A glutamate on a strand of the bacterial large ribosomal subunit protein uL24 marks the site studied here, where it forms a salt bridge with an arginine of the starting antibody Fv. None of these binders has been made or assayed, so all structures and effects on binding are predictions.

Target sequence: MKIRVGDNVIVRTGKDRGKSGVVSKIYIAQEKVLVEGVNAKIKHVKGRDGVPGDRTEIFVPIHISNVSVVDPKSGKPTRVGYLVDAKGAKTRVAKKSGQAITKAAAAKKEAPKKEASKKEVKKIKA

Starting Fv: VH: EVQLQQSGAELVRAGSSVKMSCKASGYTFTSYGMNWVKQRPGQGLEWIGYIYPKYDLIKYNEKFKGKTTLTVDKSSSTAYMQLRSLTSEDSAVYFCARRSYSRSSFALGYWGQGTTLTVSS VL: DIQMTQTTSSLSASLGDRVTISCRASQDILSNLNWYQQKPDGTVSLLIYYASNLLSGVPSRFSGSGSGTDYSLTISNLEQEDIATYFCQQNFLFPWTFGGGTKLEIK

Computed backbone of the complex, before any changes:
Amino acid sequence: MKIRVGDNVIVRTGKDRGKSGVVSKIYIAQEKVLVEGVNAKIKHVKGRDGVPGDRTEIFVPIHISNVSVVDPKSGKPTRVGYLVDAKGAKTRVAKKSGQAITKAAAAKKEAPKKEASKKEVKKIKA
Amino acid sequence: EVQLQQSGAELVRAGSSVKMSCKASGYTFTSYGMNWVKQRPGQGLEWIGYIYPKYDLIKYNEKFKGKTTLTVDKSSSTAYMQLRSLTSEDSAVYFCARRSYSRSSFALGYWGQGTTLTVSS
Amino acid sequence: DIQMTQTTSSLSASLGDRVTISCRASQDILSNLNWYQQKPDGTVSLLIYYASNLLSGVPSRFSGSGSGTDYSLTISNLEQEDIATYFCQQNFLFPWTFGGGTKLEIK
Repeated sequence: MKIRVGDNVIVRTGKDRGKSGVVSKIYIAQEKVLVEGVNAKIKHVKGRDGVPGDRTEIFVPIHISNVSVVDPKSGKPTRVGYLVDAKGAKTRVAKKSGQAITKAAAAKKEAPKKEASKKEVKKIKA
Repeated sequence: EVQLQQSGAELVRAGSSVKMSCKASGYTFTSYGMNWVKQRPGQGLEWIGYIYPKYDLIKYNEKFKGKTTLTVDKSSSTAYMQLRSLTSEDSAVYFCARRSYSRSSFALGYWGQGTTLTVSS
Repeated sequence: DIQMTQTTSSLSASLGDRVTISCRASQDILSNLNWYQQKPDGTVSLLIYYASNLLSGVPSRFSGSGSGTDYSLTISNLEQEDIATYFCQQNFLFPWTFGGGTKLEIK
């Protein structure tokens, strides 16, 4: 699949046509992607156990044919191709510009808080 | 409702590091990306990046990649931003912000109150 | 990076006036443009998303328009509470970028 998590995409069809977003999840078997803020539905969650109820959004996956990757160089929609190096390794590129399409950095989990306080080292004067 | 409570003002020496926090409440913390925005006095707003806990996704403005580290603590619904190798250019107000419930785009509908950072020489 | 330009850095107007604040993008952003208000106390609020959609709870005297590279925010019937700095912002291409702001004063 040419589209990956972290890609900047434009919606091509439907109610959300023209809207930009970032792919947050890929469903390979269904050829669908999840894009935050696209194809949203509102879900009402009842309060329980001291937690207030709220309204929450869910985003329904959209078929990959209905989005285009944004060329990171030109800022325009592009088809995705591959460059194959001498070792056979593939790099995704924007076909129009030849610019490589890079993935987002992975998030790191923070350990439960116990921040060491920042403390200026006191200068010792003679 | 949705609230973003940021840590208090910081006064730190140049060359050191600082870590500020943004505690979220009123929504499912992991279901939305947390954005960070810098505002220097007399200057506009600069988007630093965002972290989306549910999908382990971070996007940085390239200008800030070597300066900042974004992390979260899911158990306390808190996002963190660490700034390293501080200089006077880092003196600013820093906001955390979350997208609105609109169906599209990263329109930032919920903002923290801001954390003022002052870097002294 | 997409540069967002608000050529008017400050603007003075009377109560009841109609004011228009302009924003220009360095390339077509397909209406992926938002407007924010920052009150003098530093509080930031979203007003308009996707160029022209008014956020729920924002007074109807605010409106947004434009497409392509040229966008505007209009405030009809200016009120005292509208003293603020107004920023446009694109969310079309990373990194998201803001205009320089237009400070609105009433006199």

Residues are numbered sequentially along each chain, rather than by an antibody scheme, which makes that glutamate target E57. Each mutant is built on the current lead and compared with it, beginning with the starting Fv.

The first mutant, heavy-chain S31N/Y32R, alters CDR-H1, where both original residues graze target E36 and Y32 also brushes target E57. Predicted binding is far weaker. No reliable bound arrangement emerges, and such faint original contacts do not explain the loss.

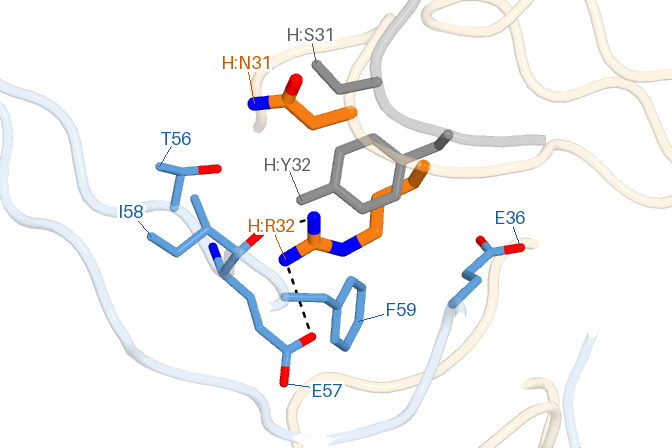
Heavy-chain S31N/Y32R near target E36, E57 and F59, with old side chains gray, new ones orange and target residues blue. Each close-up shows one of several predicted models, with close polar atoms joined by dashes; a bond that most other predictions lack is treated as absent in the text.

In heavy-chain Y27S/D56E/I58N/S104R, Y27 has no lasting contact, while D56, I58 and S104 form backbone hydrogen bonds with target A107, A105 and G37, respectively. The mutant ranks far worse and cannot be placed with confidence. An arginine beside target K19, which the serine contacted, may be repelled, but no mutation is isolated.

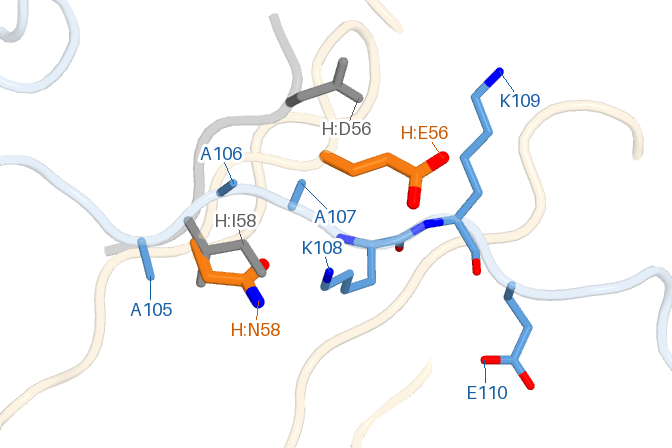
Heavy-chain D56E/I58N beside target A105 to E110.

Heavy-chain G33L/L57M comes with light-chain Y50D/F94L. The heavy-chain residues touch the target only lightly, whereas light-chain Y50 engages target R17 and K19, and light-chain F94 rests on target N8 and V22. Predicted affinity is much lower, with no settled pose. Lost aromatic packing or crowding at the former glycine could be responsible.

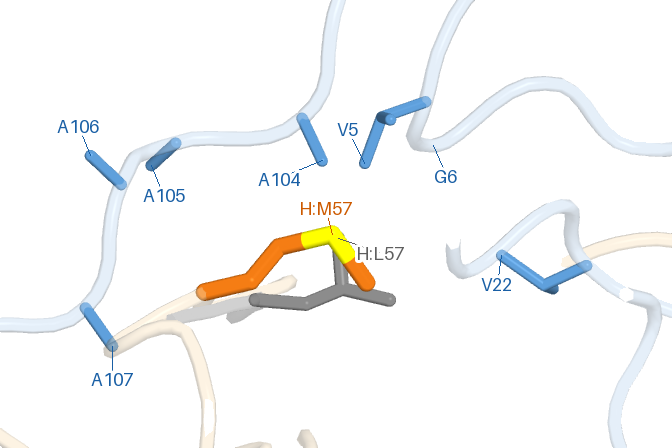
Heavy-chain L57M among target V5, G6, V22 and A104 to A107.

Heavy-chain S100L/S105L replaces CDR-H3 serines that skim target E57 and G37, respectively. This pair is expected to hurt badly. The binding geometry becomes uncertain, perhaps because the loop cannot accommodate larger, nonpolar side chains.

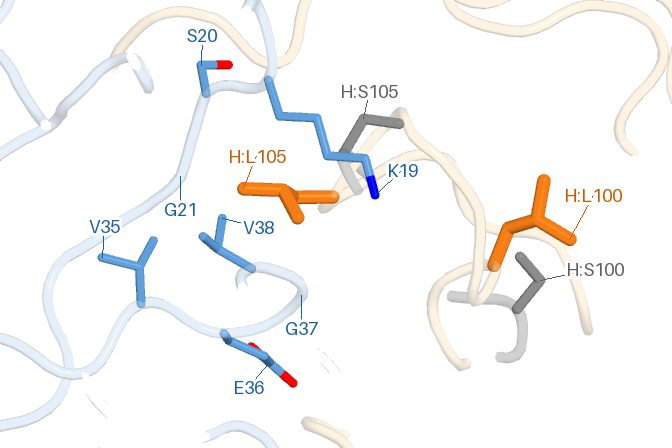
Heavy-chain S100L/S105L with target K19 to G21 and V35 to V38.

The next mutant joins heavy-chain I58W/R103Y to light-chain Q27V/N91Q. Heavy-chain I58 lies along target A105 to A107, and heavy-chain R103 near target K15 and A40. Light-chain Q27 hydrogen-bonds to the target G75 backbone, and light-chain N91 grazes target S20. Predicted binding weakens sharply, and without a dependable model of the complex the cause cannot be assigned.

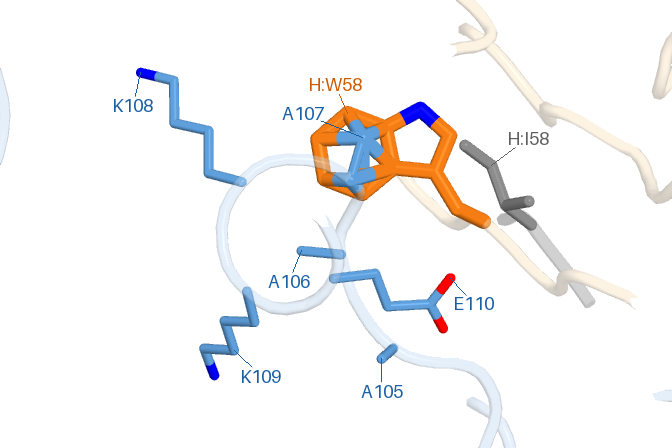
Heavy-chain I58W beside target A105 to E110.

Heavy-chain Y55W/L57I changes CDR-H2, where Y55 lies against target S24, K25 and L34, and L57 loosely borders target V22 and its surroundings. The result ranks far worse, and its placement is unresolved. Both mutations are conservative, which suggests that this patch is sensitive to ring size or side-chain branching.

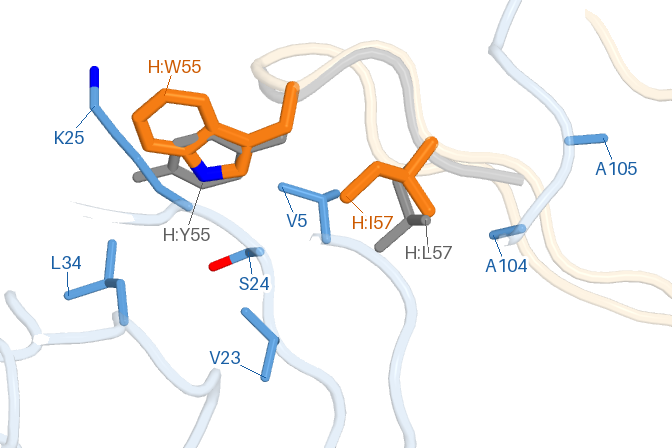
Heavy-chain Y55W/L57I near target V5, S24, K25 and L34.

Heavy-chain G26S is paired with light-chain L30Y. The glycine has no regular partner, and the CDR-L1 leucine sits on target I10. The modelled interface improves, and this mutant becomes the current lead. The tyrosine keeps the I10 contact, while light-chain F92 and W96 gain packing against target V70 and V22, respectively. Since the serine makes no stable contact, the tyrosine is the likelier contributor, possibly by settling the light chain onto these hydrophobic residues.

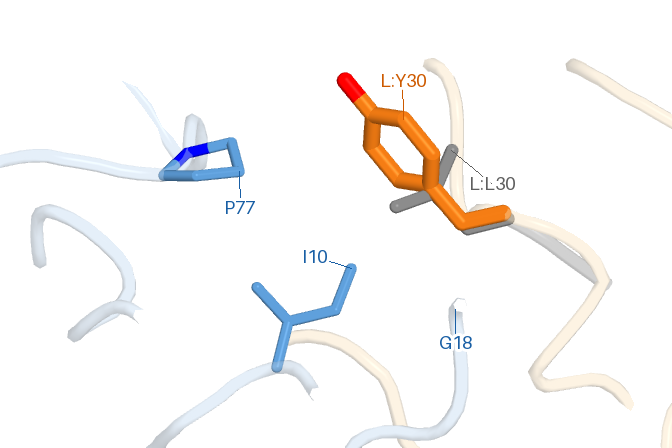
Light-chain L30Y with target I10, G18 and P77.

Heavy-chain R103G with light-chain N91S removes an arginine that hydrogen-bonds to target K19 through the backbone but sits near the positive target K15, and shortens an asparagine grazing target S20. Predicted affinity is higher, so both mutations are carried forward. The glycine just reaches target G37, and the serine still grazes S20. As the Fv shifts, heavy-chain Y32 settles against target E57 and CDR-H2 loses contacts with target A107. Relief of charge repulsion without added bulk may help; the earlier R103Y also removed the charge, but with a large ring and other mutations.

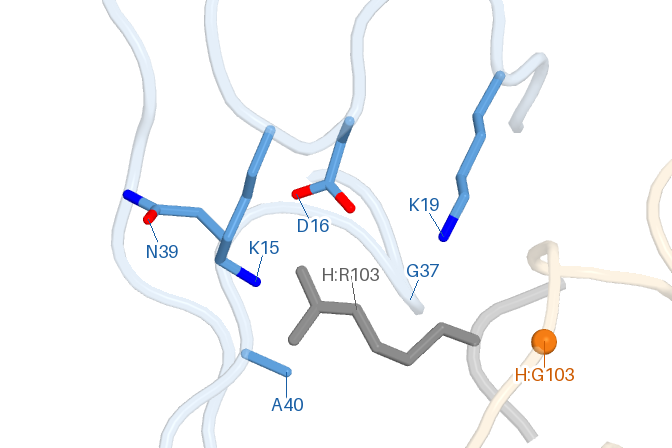
Heavy-chain R103G near target K15, K19, G37 and A40.

Heavy-chain K59W/R99N/F106V is combined with light-chain Y50H. Heavy-chain K59 and F106 contact target V22, heavy-chain R99 makes the salt bridge to target E57, and light-chain Y50 covers target G18 and K19. The modelled interface deteriorates severely, leaving no credible pose. Loss of the salt bridge is one plausible cause, and altered packing around V22 is another.

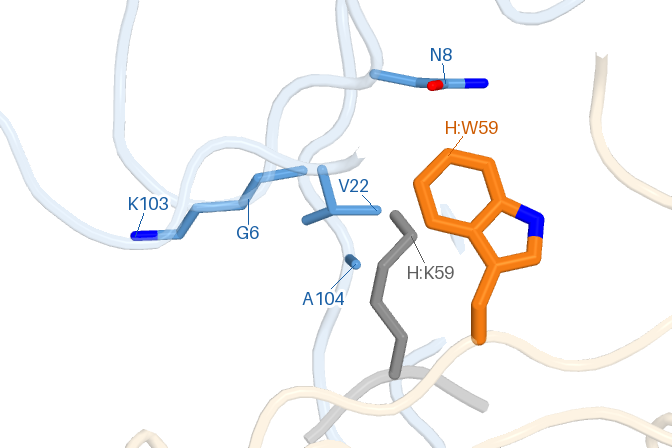
Heavy-chain K59W beside target G6, N8 and V22.

Heavy-chain S31N/Y32R now returns on the current lead, where S31 brushes target E36, T56 and F59, and Y32 both packs against and hydrogen-bonds to target E57. Predicted binding is essentially unchanged, and the pair is not kept. In a shifted pose, the arginine trades the tyrosine's hydrogen bond to the E57 side chain for a salt bridge, apparently an even exchange. The contrast with the first mutant shows how much an effect can depend on the surrounding design.

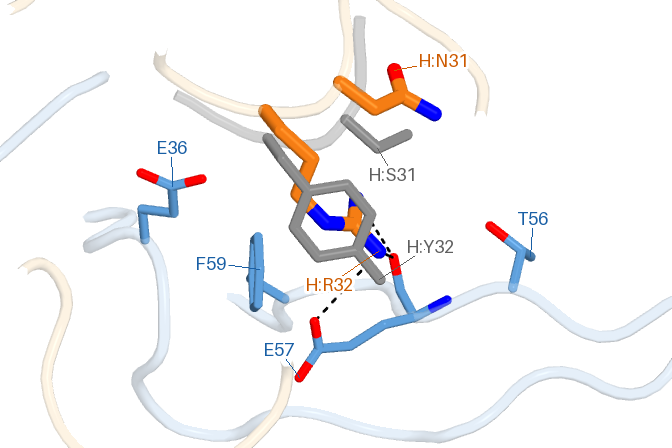
Heavy-chain S31N/Y32R with target E36, T56, E57 and F59.

Heavy-chain Y52R/F106M replaces a tyrosine lying on target S24 and E36 and a phenylalanine on target V22. It ranks about level with the current lead, which is retained. The Fv moves, heavy-chain R52 and R99 form salt bridges with target E36, and the methionine spans target G21, V22 and E36. Lost hydrogen bonds to target G6 and N8 may offset these gains.

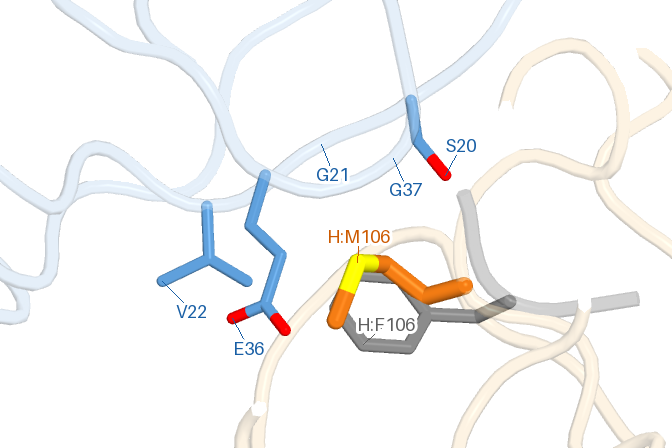
Heavy-chain F106M near target G21, V22 and E36.

In heavy-chain Y27N/Y50T/L57V/R99D, Y27 and L57 make only marginal contacts, but Y50 hydrogen-bonds to target E36 and R99 pairs with target E57. Predicted affinity drops steeply, and no trustworthy complex results. An aspartate facing these glutamates would turn attraction into repulsion, although the other mutations may share the blame.

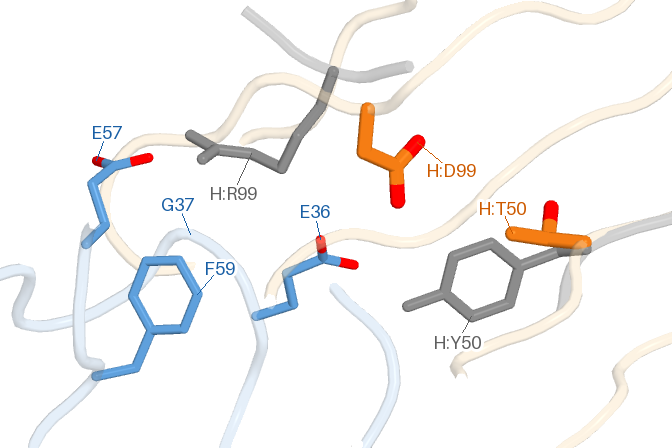
Heavy-chain Y50T/R99D with target E36, G37, E57 and F59.

Heavy-chain S100T with light-chain L93H changes a serine at the edge of target E57 and a CDR-L3 leucine resting on target V70. Together they are expected to hurt greatly. The threonine remains peripheral, while the histidine lies at target G18 and K19 in a shifted pose. Heavy-chain Y32 and G33 lose hydrogen bonds to target E57 and E36, respectively. Removing a hydrophobic anchor may let the Fv slip.

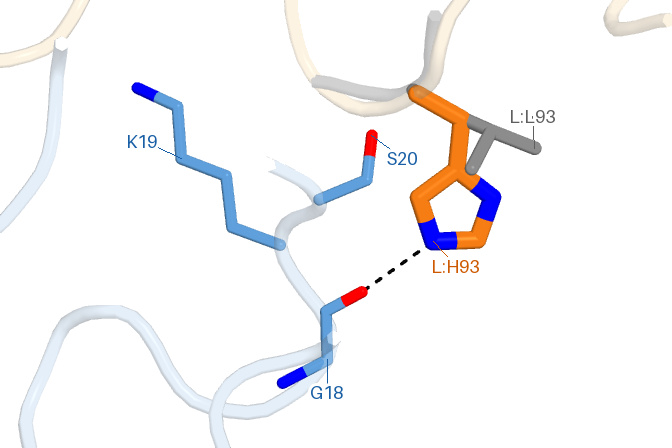
Light-chain L93H beside target G18, K19 and S20.

Heavy-chain S26D/Y27I/G33Y/Y52F alters S26 and Y27, which graze target D54; G33, which has a backbone hydrogen bond to target E36; and Y52, which contacts target S24 and E36. Predicted binding is weaker. The new tyrosine leans on E36 without that hydrogen bond, and the phenylalanine retains only S24. A bulky residue at heavy-chain position 33 may obstruct close approach to E36, consistent with the mutant containing G33L.

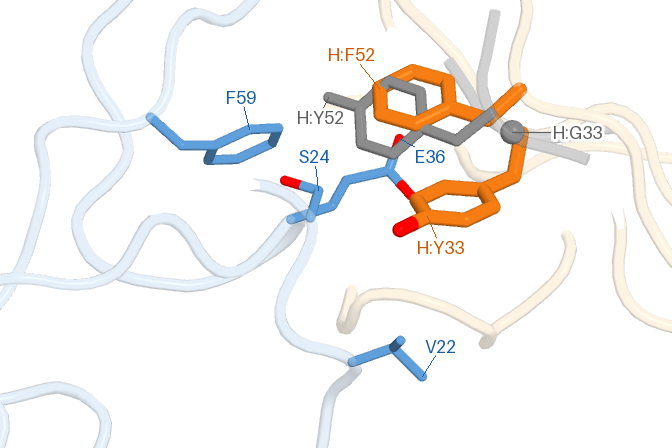
Heavy-chain G33Y/Y52F near target V22, S24, E36 and F59.

Heavy-chain S31N/Y32R/S102R comes with light-chain W96L. Heavy-chain S31 is peripheral, Y32 holds target E57, and heavy-chain S102 has no stable partner, while light-chain W96 contacts target V22. This mutant ranks better and becomes the current lead. In the adjusted pose, heavy-chain R32 lies against target E57 and F59. Heavy-chain R102 reaches target I42 and makes a backbone hydrogen bond to E57, despite the nearby positive target R55. The leucine leaves the interface and light-chain F92 loses backbone hydrogen bonds, but heavy-chain Y50 and L57 move onto V22. Because S31N/Y32R alone is neutral on the same background, the gain probably requires S102R, W96L or both.

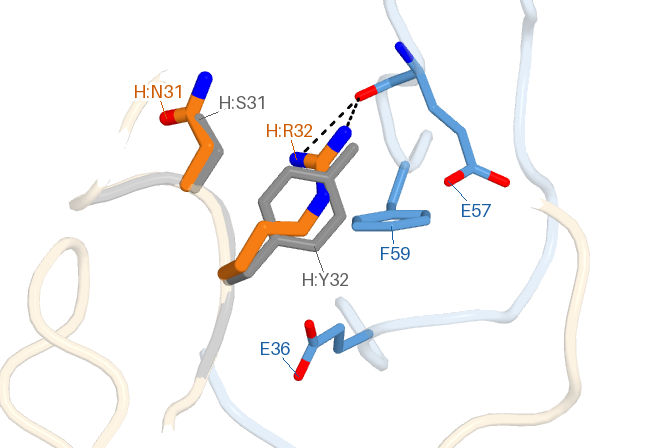
Heavy-chain S31N/Y32R with target E36, E57 and F59.

This design is the best overall, with a confidently modelled interface and far stronger predicted binding than the start. It carries heavy-chain G26S/S31N/Y32R/S102R/R103G and light-chain L30Y/N91S/W96L.

Final Fv: VH: EVQLQQSGAELVRAGSSVKMSCKASSYTFTNRGMNWVKQRPGQGLEWIGYIYPKYDLIKYNEKFKGKTTLTVDKSSSTAYMQLRSLTSEDSAVYFCARRSYRGSSFALGYWGQGTTLTVSS VL: DIQMTQTTSSLSASLGDRVTISCRASQDIYSNLNWYQQKPDGTVSLLIYYASNLLSGVPSRFSGSGSGTDYSLTISNLEQEDIATYFCQQSFLFPLTFGGGTKLEIK

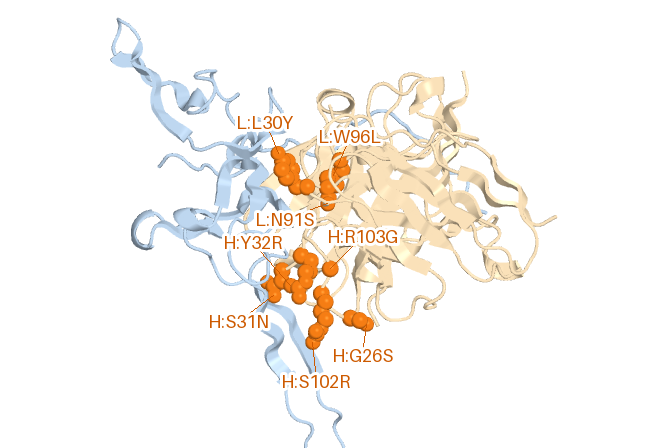
The final complex, with the target pale blue, the binder pale orange and side chains that differ from the start as orange spheres.

The predictions favor a binder that meets target E36 and E57 with positive charge and hydrogen bonds: an arginine at heavy-chain 99, a tyrosine at heavy-chain 50 and an unobstructed glycine at heavy-chain 33. Long or aromatic side chains at heavy-chain 32, 101 and 102 cover the adjoining target I42 and F59. Heavy-chain Y52, Y55, L57 and F106 supply aromatic and aliphatic packing around target V22, S24 and L34. Light-chain Y30, F92, L93 and F94 do likewise across target N8, I10, V70 and P77, while light-chain N32 and Y50 hold target G18 to S20.

The features to avoid are inferred from combined mutations. The predictions disfavor an arginine at heavy-chain 103 near target K15, loss of the positive charge at heavy-chain 99, added bulk at heavy-chain 33, 55, 100 or 105, and a polar replacement for light-chain L93.